# Side-chain changes in a minibinder against a cobalamin biosynthesis protein

The target was a cobalamin biosynthesis protein from Pseudomonadota.

Target sequence: MKIALGIGCDRGTPAETIAQAVVEALTLARVDLADVASVASITLKADEPGLLVLAAQRGWDIVFYRPDELAAVPVPNPSEVVRRYTGTPSVSEAAALLAAEADDGAPALLVEKHKFRGTDGRSATVSIACCAELS

Starting binder: GKARLLRMAAMSSDFLRDMYEEKGDPKYKRKSEQLKREGEEVEANDDLTDEQIAAHYQYFKDELYDVAFNGN

A model of the two together, with the target as the first chain:
């Protein structure tokens, strides 16, 4: 099964914290790291060192979507306040769905939002979308 | 300038207050109140350099975007 990850994080979140959030989300969805076909976030996170370190460790080429691209995606947990201040009501859910949609069809969330907070108080949020499968 | 900094500080505090009203989580209220106090301290400081103003501006902007992009 092909899956897509959508990732958000606090500024300066270590790669280890993001990696733990990913591992926990994969466990909740009962999927493997090998099932990951795509990884996405928002353009404002394109220079986050922890995210880039994790991407290098995993060989991922992370896609960064603009707020207007993310805002077009219906999600189960939107925030109107976040939309007003940033231009998109969702990051991790919308990024996961957009990345999964590239594989044709109507993707669905396996994990809506899974959050892990490291010992330094910084957090990462991971959403998982399955790609639509051919019947 | 300092006026732009103070507008960003107010915007970050207002954003967190609005998040509290939307989600009900008291962490947003505590953060909003912290940012408001920090904005008042910056406003009271007449000795800020241009570099310090830019650093404070970035701080308040980052506090807003960290909440906006994590958890959503």

All binding outcomes were judged from predicted structures, so both were computed rather than measured.

## The target's Asp10 loop and Val81 helix

The first change, N70S, was predicted to come out far behind the starting design. Asn70, in binder helix 3, had rested against target Cys9, Asp10 and Ser123, hydrogen bonding to Asp10, Thr125 and the Ser123 backbone. The variant could not be placed reliably, probably because serine is too short to span these partners.

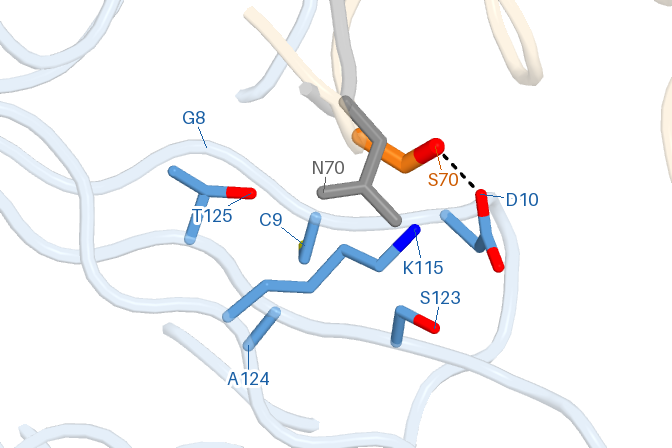
N70S near target Cys9, Asp10, Ser123 and Thr125, with the old side chain gray, the new one orange and target residues blue. These views use one predicted model apiece and draw its polar contacts as dashes; the description keeps to bonds found in a majority of the models.

Under F15A/E22F/K27M, the modelled interface became far weaker, with no dependable binding position. Binder Phe15 had covered target Val81, Val82 and Tyr85, while Glu22 had hydrogen bonded to target Ser79 and the backbone of Glu80 and Val81. Losing these plausibly outweighed any relief of repulsion between binder Lys27 and target Lys115.

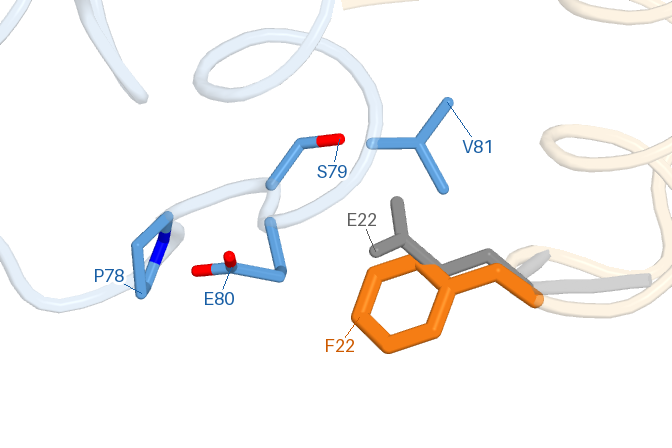
E22F, overlaid on the earlier pose, beside target Ser79, Glu80 and Val81.

For the M19I variant, predicted affinity declined. Met19, in binder helix 1, had lain against target Val81 and Val82, and with isoleucine the binder's placement became uncertain. Both residues are hydrophobic, so a flexible, unbranched chain may fit these valines better.

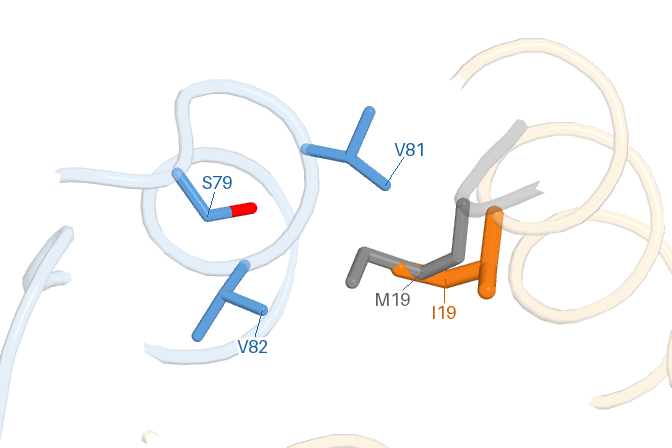
M19I beside target Ser79, Val81 and Val82.

The computed effect of L64F on binding was positive, and this variant became the best design so far. Leu64, in binder helix 3, had only grazed target Tyr85, whereas phenylalanine settled against both Tyr85 and Thr86. The larger, flat ring apparently covered surface that leucine could not reach.

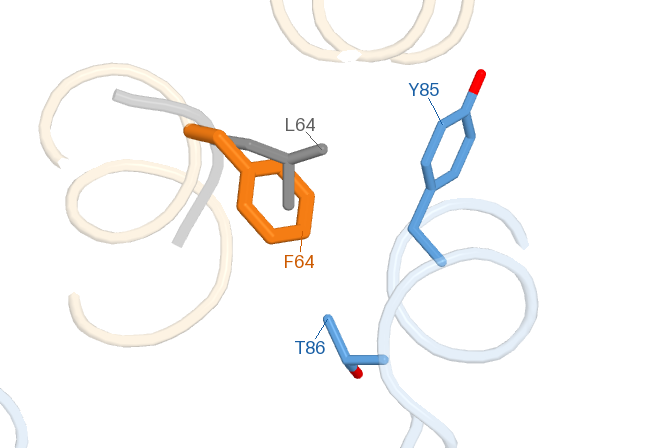
L64F beside target Tyr85 and Thr86.

D62E was predicted to fall far behind the best design so far. Asp62, in binder helix 3, had formed a salt bridge with target Arg11, and the glutamate variant gave no trustworthy complex. Since the charge was preserved, the extra length was the likelier problem.

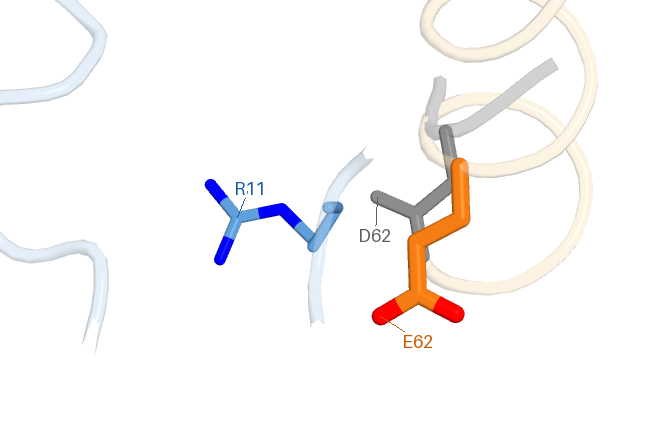
D62E, overlaid on the earlier pose, beside target Arg11.

Under D18L/F64A/G71H, the predicted interface became far weaker and its geometry uncertain. Binder Asp18 had formed a salt bridge with target Arg84 and a hydrogen bond with Tyr85, which a leucine side chain cannot make. The step also removed the binder's Phe64 ring and added bulk at Gly71, whose backbone had bonded to target Lys113. Any of these could have contributed.

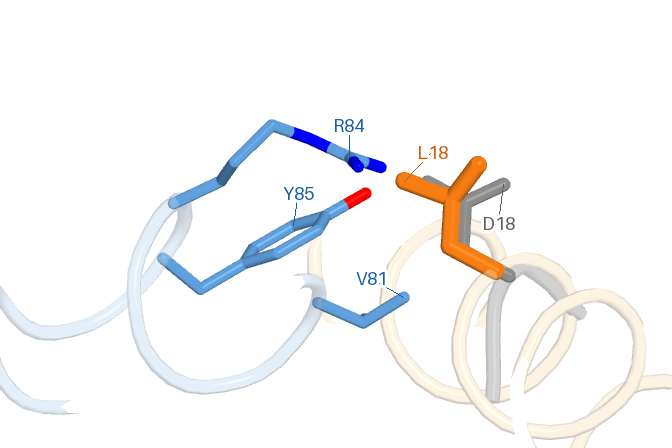
D18L, overlaid on the earlier pose, beside target Val81, Arg84 and Tyr85.

For the D66N variant, computed affinity improved, and the change was carried forward. Asp66, in binder helix 3, had held its negative charge close to target Asp10. Asparagine kept that contact and the hydrogen bond to the target's Arg11 backbone, presumably without the repulsion. Elsewhere, binder Lys23 gained a bond to the target's Pro78 backbone, while binder Asp62 lost its salt bridge, suggesting that the bridge was dispensable.

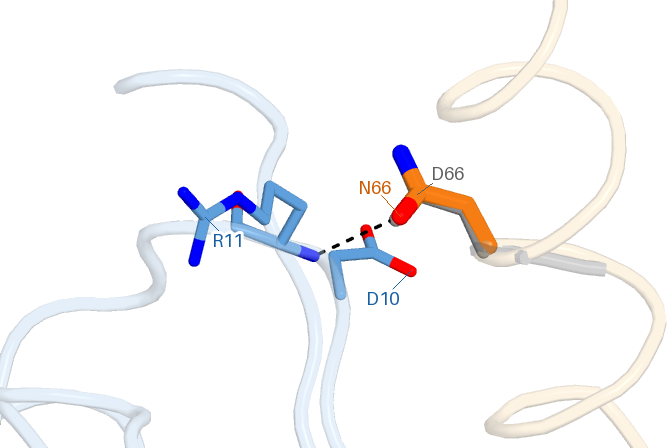
D66N beside target Asp10 and Arg11.

## The periphery and the target's Ser79 region

The predicted effect of V67E on binding was roughly neutral, and it was not retained. Neither residue at this position in binder helix 3 made lasting contact with the target. The salt bridge from binder Asp62 to target Arg11 returned without evident benefit.

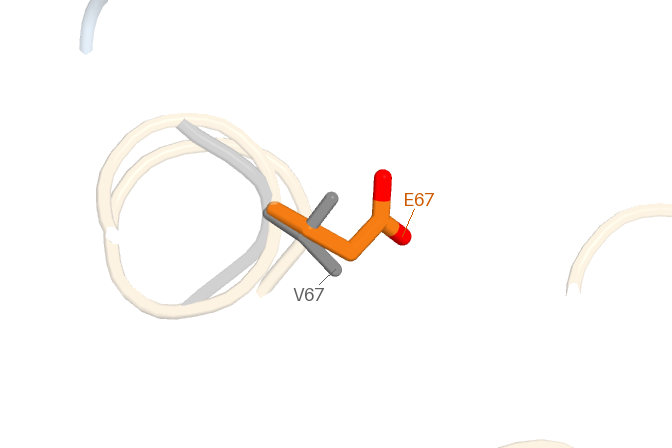
V67E, with no target residue near enough to draw.

V42L came out about level with the best design so far in the prediction, and was set aside. In binder helix 2, neither valine nor leucine engaged the target steadily, consistent with a mild hydrophobic swap outside the interface.

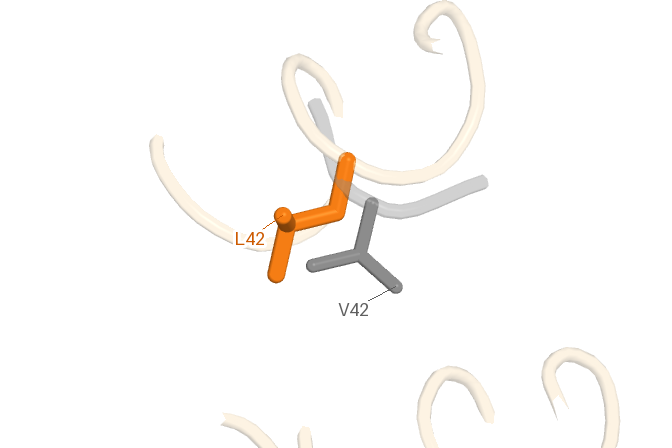
V42L, with no target residue within drawing range.

Under E22D, the modelled interface became weaker. In binder helix 1, aspartate still touched target Val81 but lost the hydrogen bonds to Ser79 and the backbone of Glu80 and Val81. A carboxylate suits the exposed backbone amides at the start of a helix, and the shorter chain probably could not reach them. Bonds from binder Phe15 and Lys23 to the target also disappeared, although the binder's Asp62 salt bridge returned.

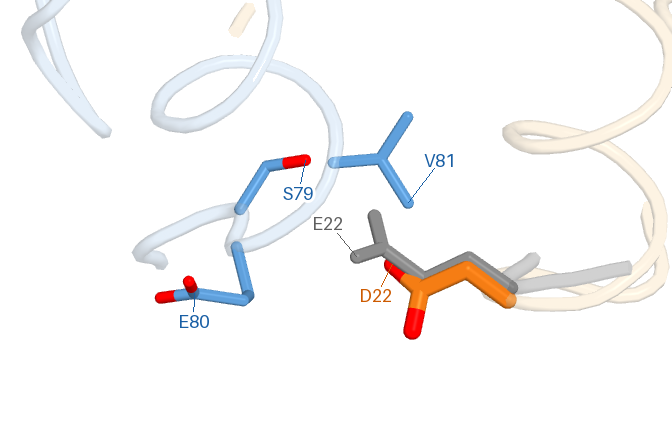
E22D beside target Ser79, Glu80 and Val81.

## The target's Leu44 and Tyr85 surface

For the R17K/V42L/Y65E variant, predicted affinity improved, and all three changes were kept. Binder Tyr65 had no steady target contact by this stage, whereas Glu65 lay against target Leu44, and binder Phe69 gained contact with target Val91. Binder positions 17 and 42, in helices 1 and 2, remained outside the interface. V42L alone had been neutral, but the contributions of R17K and Y65E were not separated.

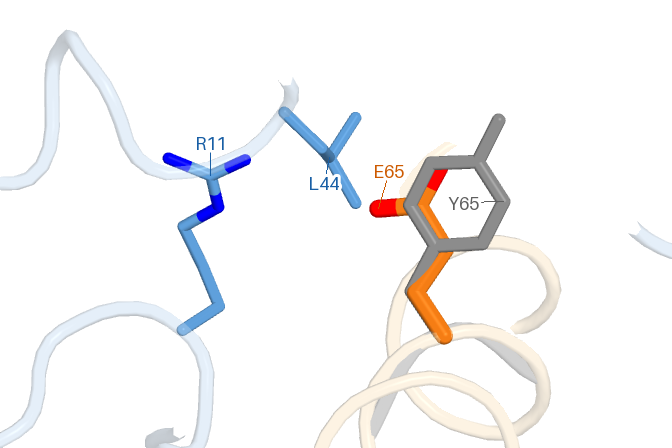
Y65E beside target Arg11 and Leu44.

The computed effect of F64L/F69I/G71E on binding was negative. Binder Phe64 and Phe69 had both reached target Thr86, and neither smaller replacement did. Hydrogen bonds from binder Asp18 to target Tyr85 and from binder Asn70 to the target's Cys9 backbone were also lost. New contacts, including a salt bridge from binder Glu71 to target Lys115, apparently did not compensate.

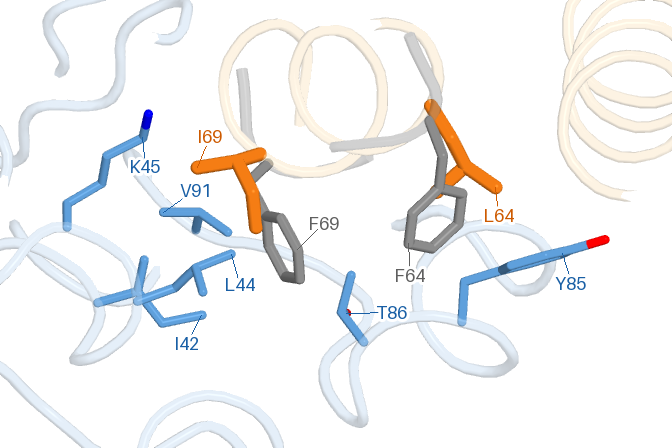
F69I and F64L among target Ile42, Leu44, Lys45, Tyr85, Thr86 and Val91.

F64M was predicted to come out behind the best design so far. Methionine touched target Tyr85 but not Thr86. Binder Glu65 and Ala68 gained contact with that tyrosine, while binder Met11 lost its contact and Asp18 its hydrogen bond there, and binder Phe69 left target Val91. A rigid ring at position 64 may therefore help organize neighboring contacts.

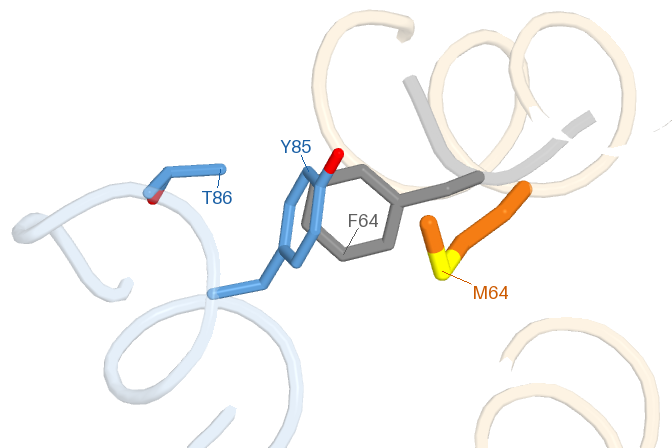
F64M beside target Tyr85 and Thr86.

## The binder's tail and the faces of helices 1 and 3

Under N72L, the modelled interface became neither clearly stronger nor weaker, and the binder kept Asn72. This terminal residue had touched target Val82 and hydrogen bonded to the Pro89 backbone. Leucine instead bonded through its own backbone to target Arg117, and the backbone of binder Asn70 reached target Lys115, in what seemed an even exchange.

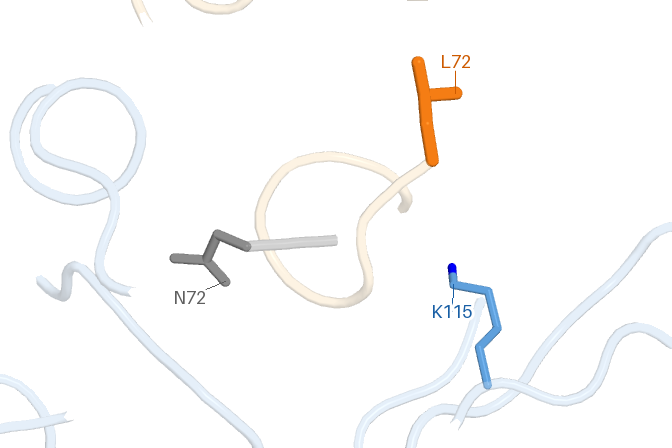
N72L near target Lys115, with the old binder overlaid on the new pose.

For the M11V/K23N/N70Y variant, predicted affinity declined sharply, and no reliable arrangement emerged. Binder Met11 had rested on target Tyr85, and Lys23 had only brushed target Pro78 and Ser79. Binder Asn70 had hydrogen bonded to target Cys9, Asp10, Ser123 and Thr125. A bulky tyrosine plausibly disrupted that network, although this step did not isolate it.

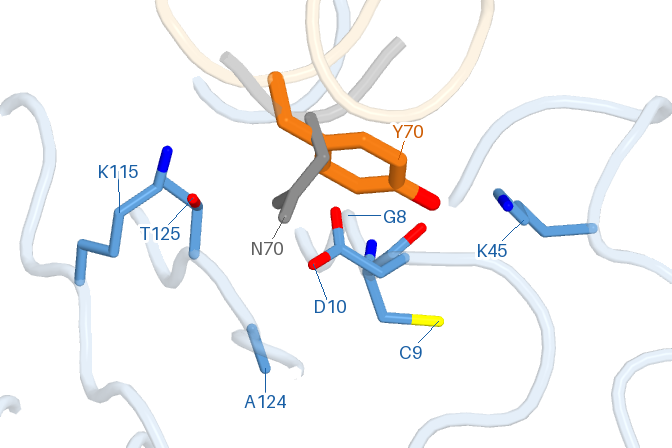
N70Y, overlaid on the earlier pose, near target Gly8, Cys9, Asp10 and Thr125.

The computed effect of F64L alone was negative. Leucine kept contact with target Tyr85 but lost Thr86, and binder Phe69 parted from target Val91. The bonds from binder Asp18 to target Tyr85 and from binder Asn70 to target Cys9 again disappeared, suggesting that this reversion explained at least part of the F64L/F69I/G71E result.

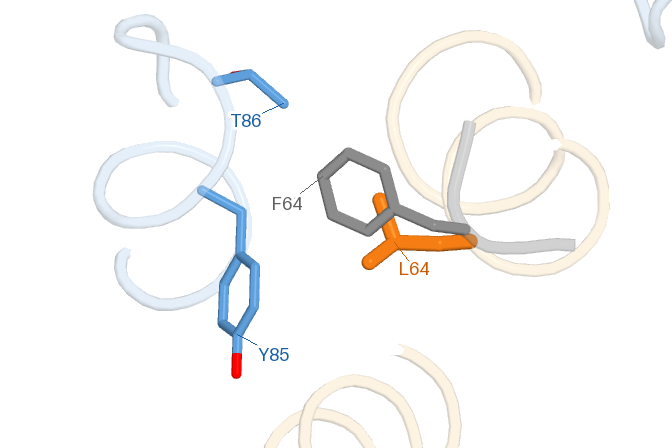
F64L beside target Tyr85 and Thr86.

E22N was predicted to land far behind the best design so far, with no well-defined placement on the target. Binder Glu22 had bonded to target Ser79 and the backbone of Glu80 and Val81. Asparagine is both shorter and uncharged, so together with E22D this result suggested that reach and charge both mattered.

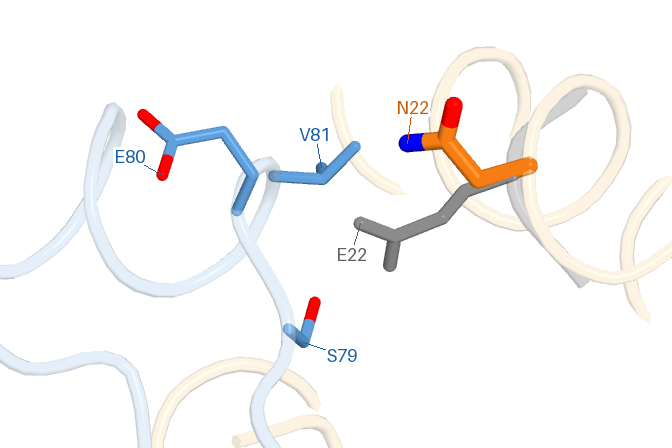
E22N, overlaid on the earlier pose, beside target Ser79, Glu80 and Val81.

## The whole interface

The best design overall carried R17K/V42L/L64F/Y65E/D66N and was predicted to bind far better than the starting design, with a confidently modelled interface.

Final binder: GKARLLRMAAMSSDFLKDMYEEKGDPKYKRKSEQLKREGEELEANDDLTDEQIAAHYQYFKDEFENVAFNGN

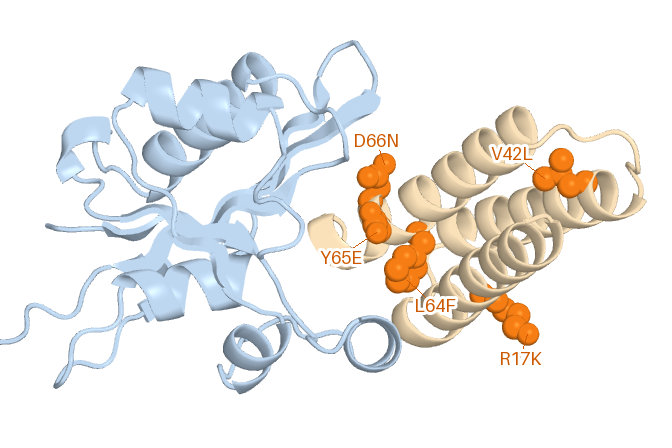
The final complex, with the target pale blue, the binder pale orange and side chains that differ from the start as orange spheres.

Against the target helix running from Glu80 to Thr86, the predictions favored a binder with glutamate at position 22 to reach the helix's first backbone groups, methionine at 19 against the valines, and phenylalanine at 64 across Tyr85 and Thr86. Binder Met11 and Phe15 added hydrophobic cover and Asp18 paired with target Arg84, although these three were changed only in combinations.

Around target Asp10, the predictions favored a binder with asparagine at 70 for its hydrogen-bond network, neutral asparagine at 66, and the short aspartate at 62 beside target Arg11. Binder Phe69 and Glu65 lay against target Leu44, but their individual value was not established. Single changes at binder positions 42, 67 and 72 made little difference.

For predicted binding, the choices to avoid were a shorter or uncharged residue at binder position 22, isoleucine at 19, a longer acid at 62, loss of the ring at 64, a negative charge at 66, and replacement of the asparagine at 70.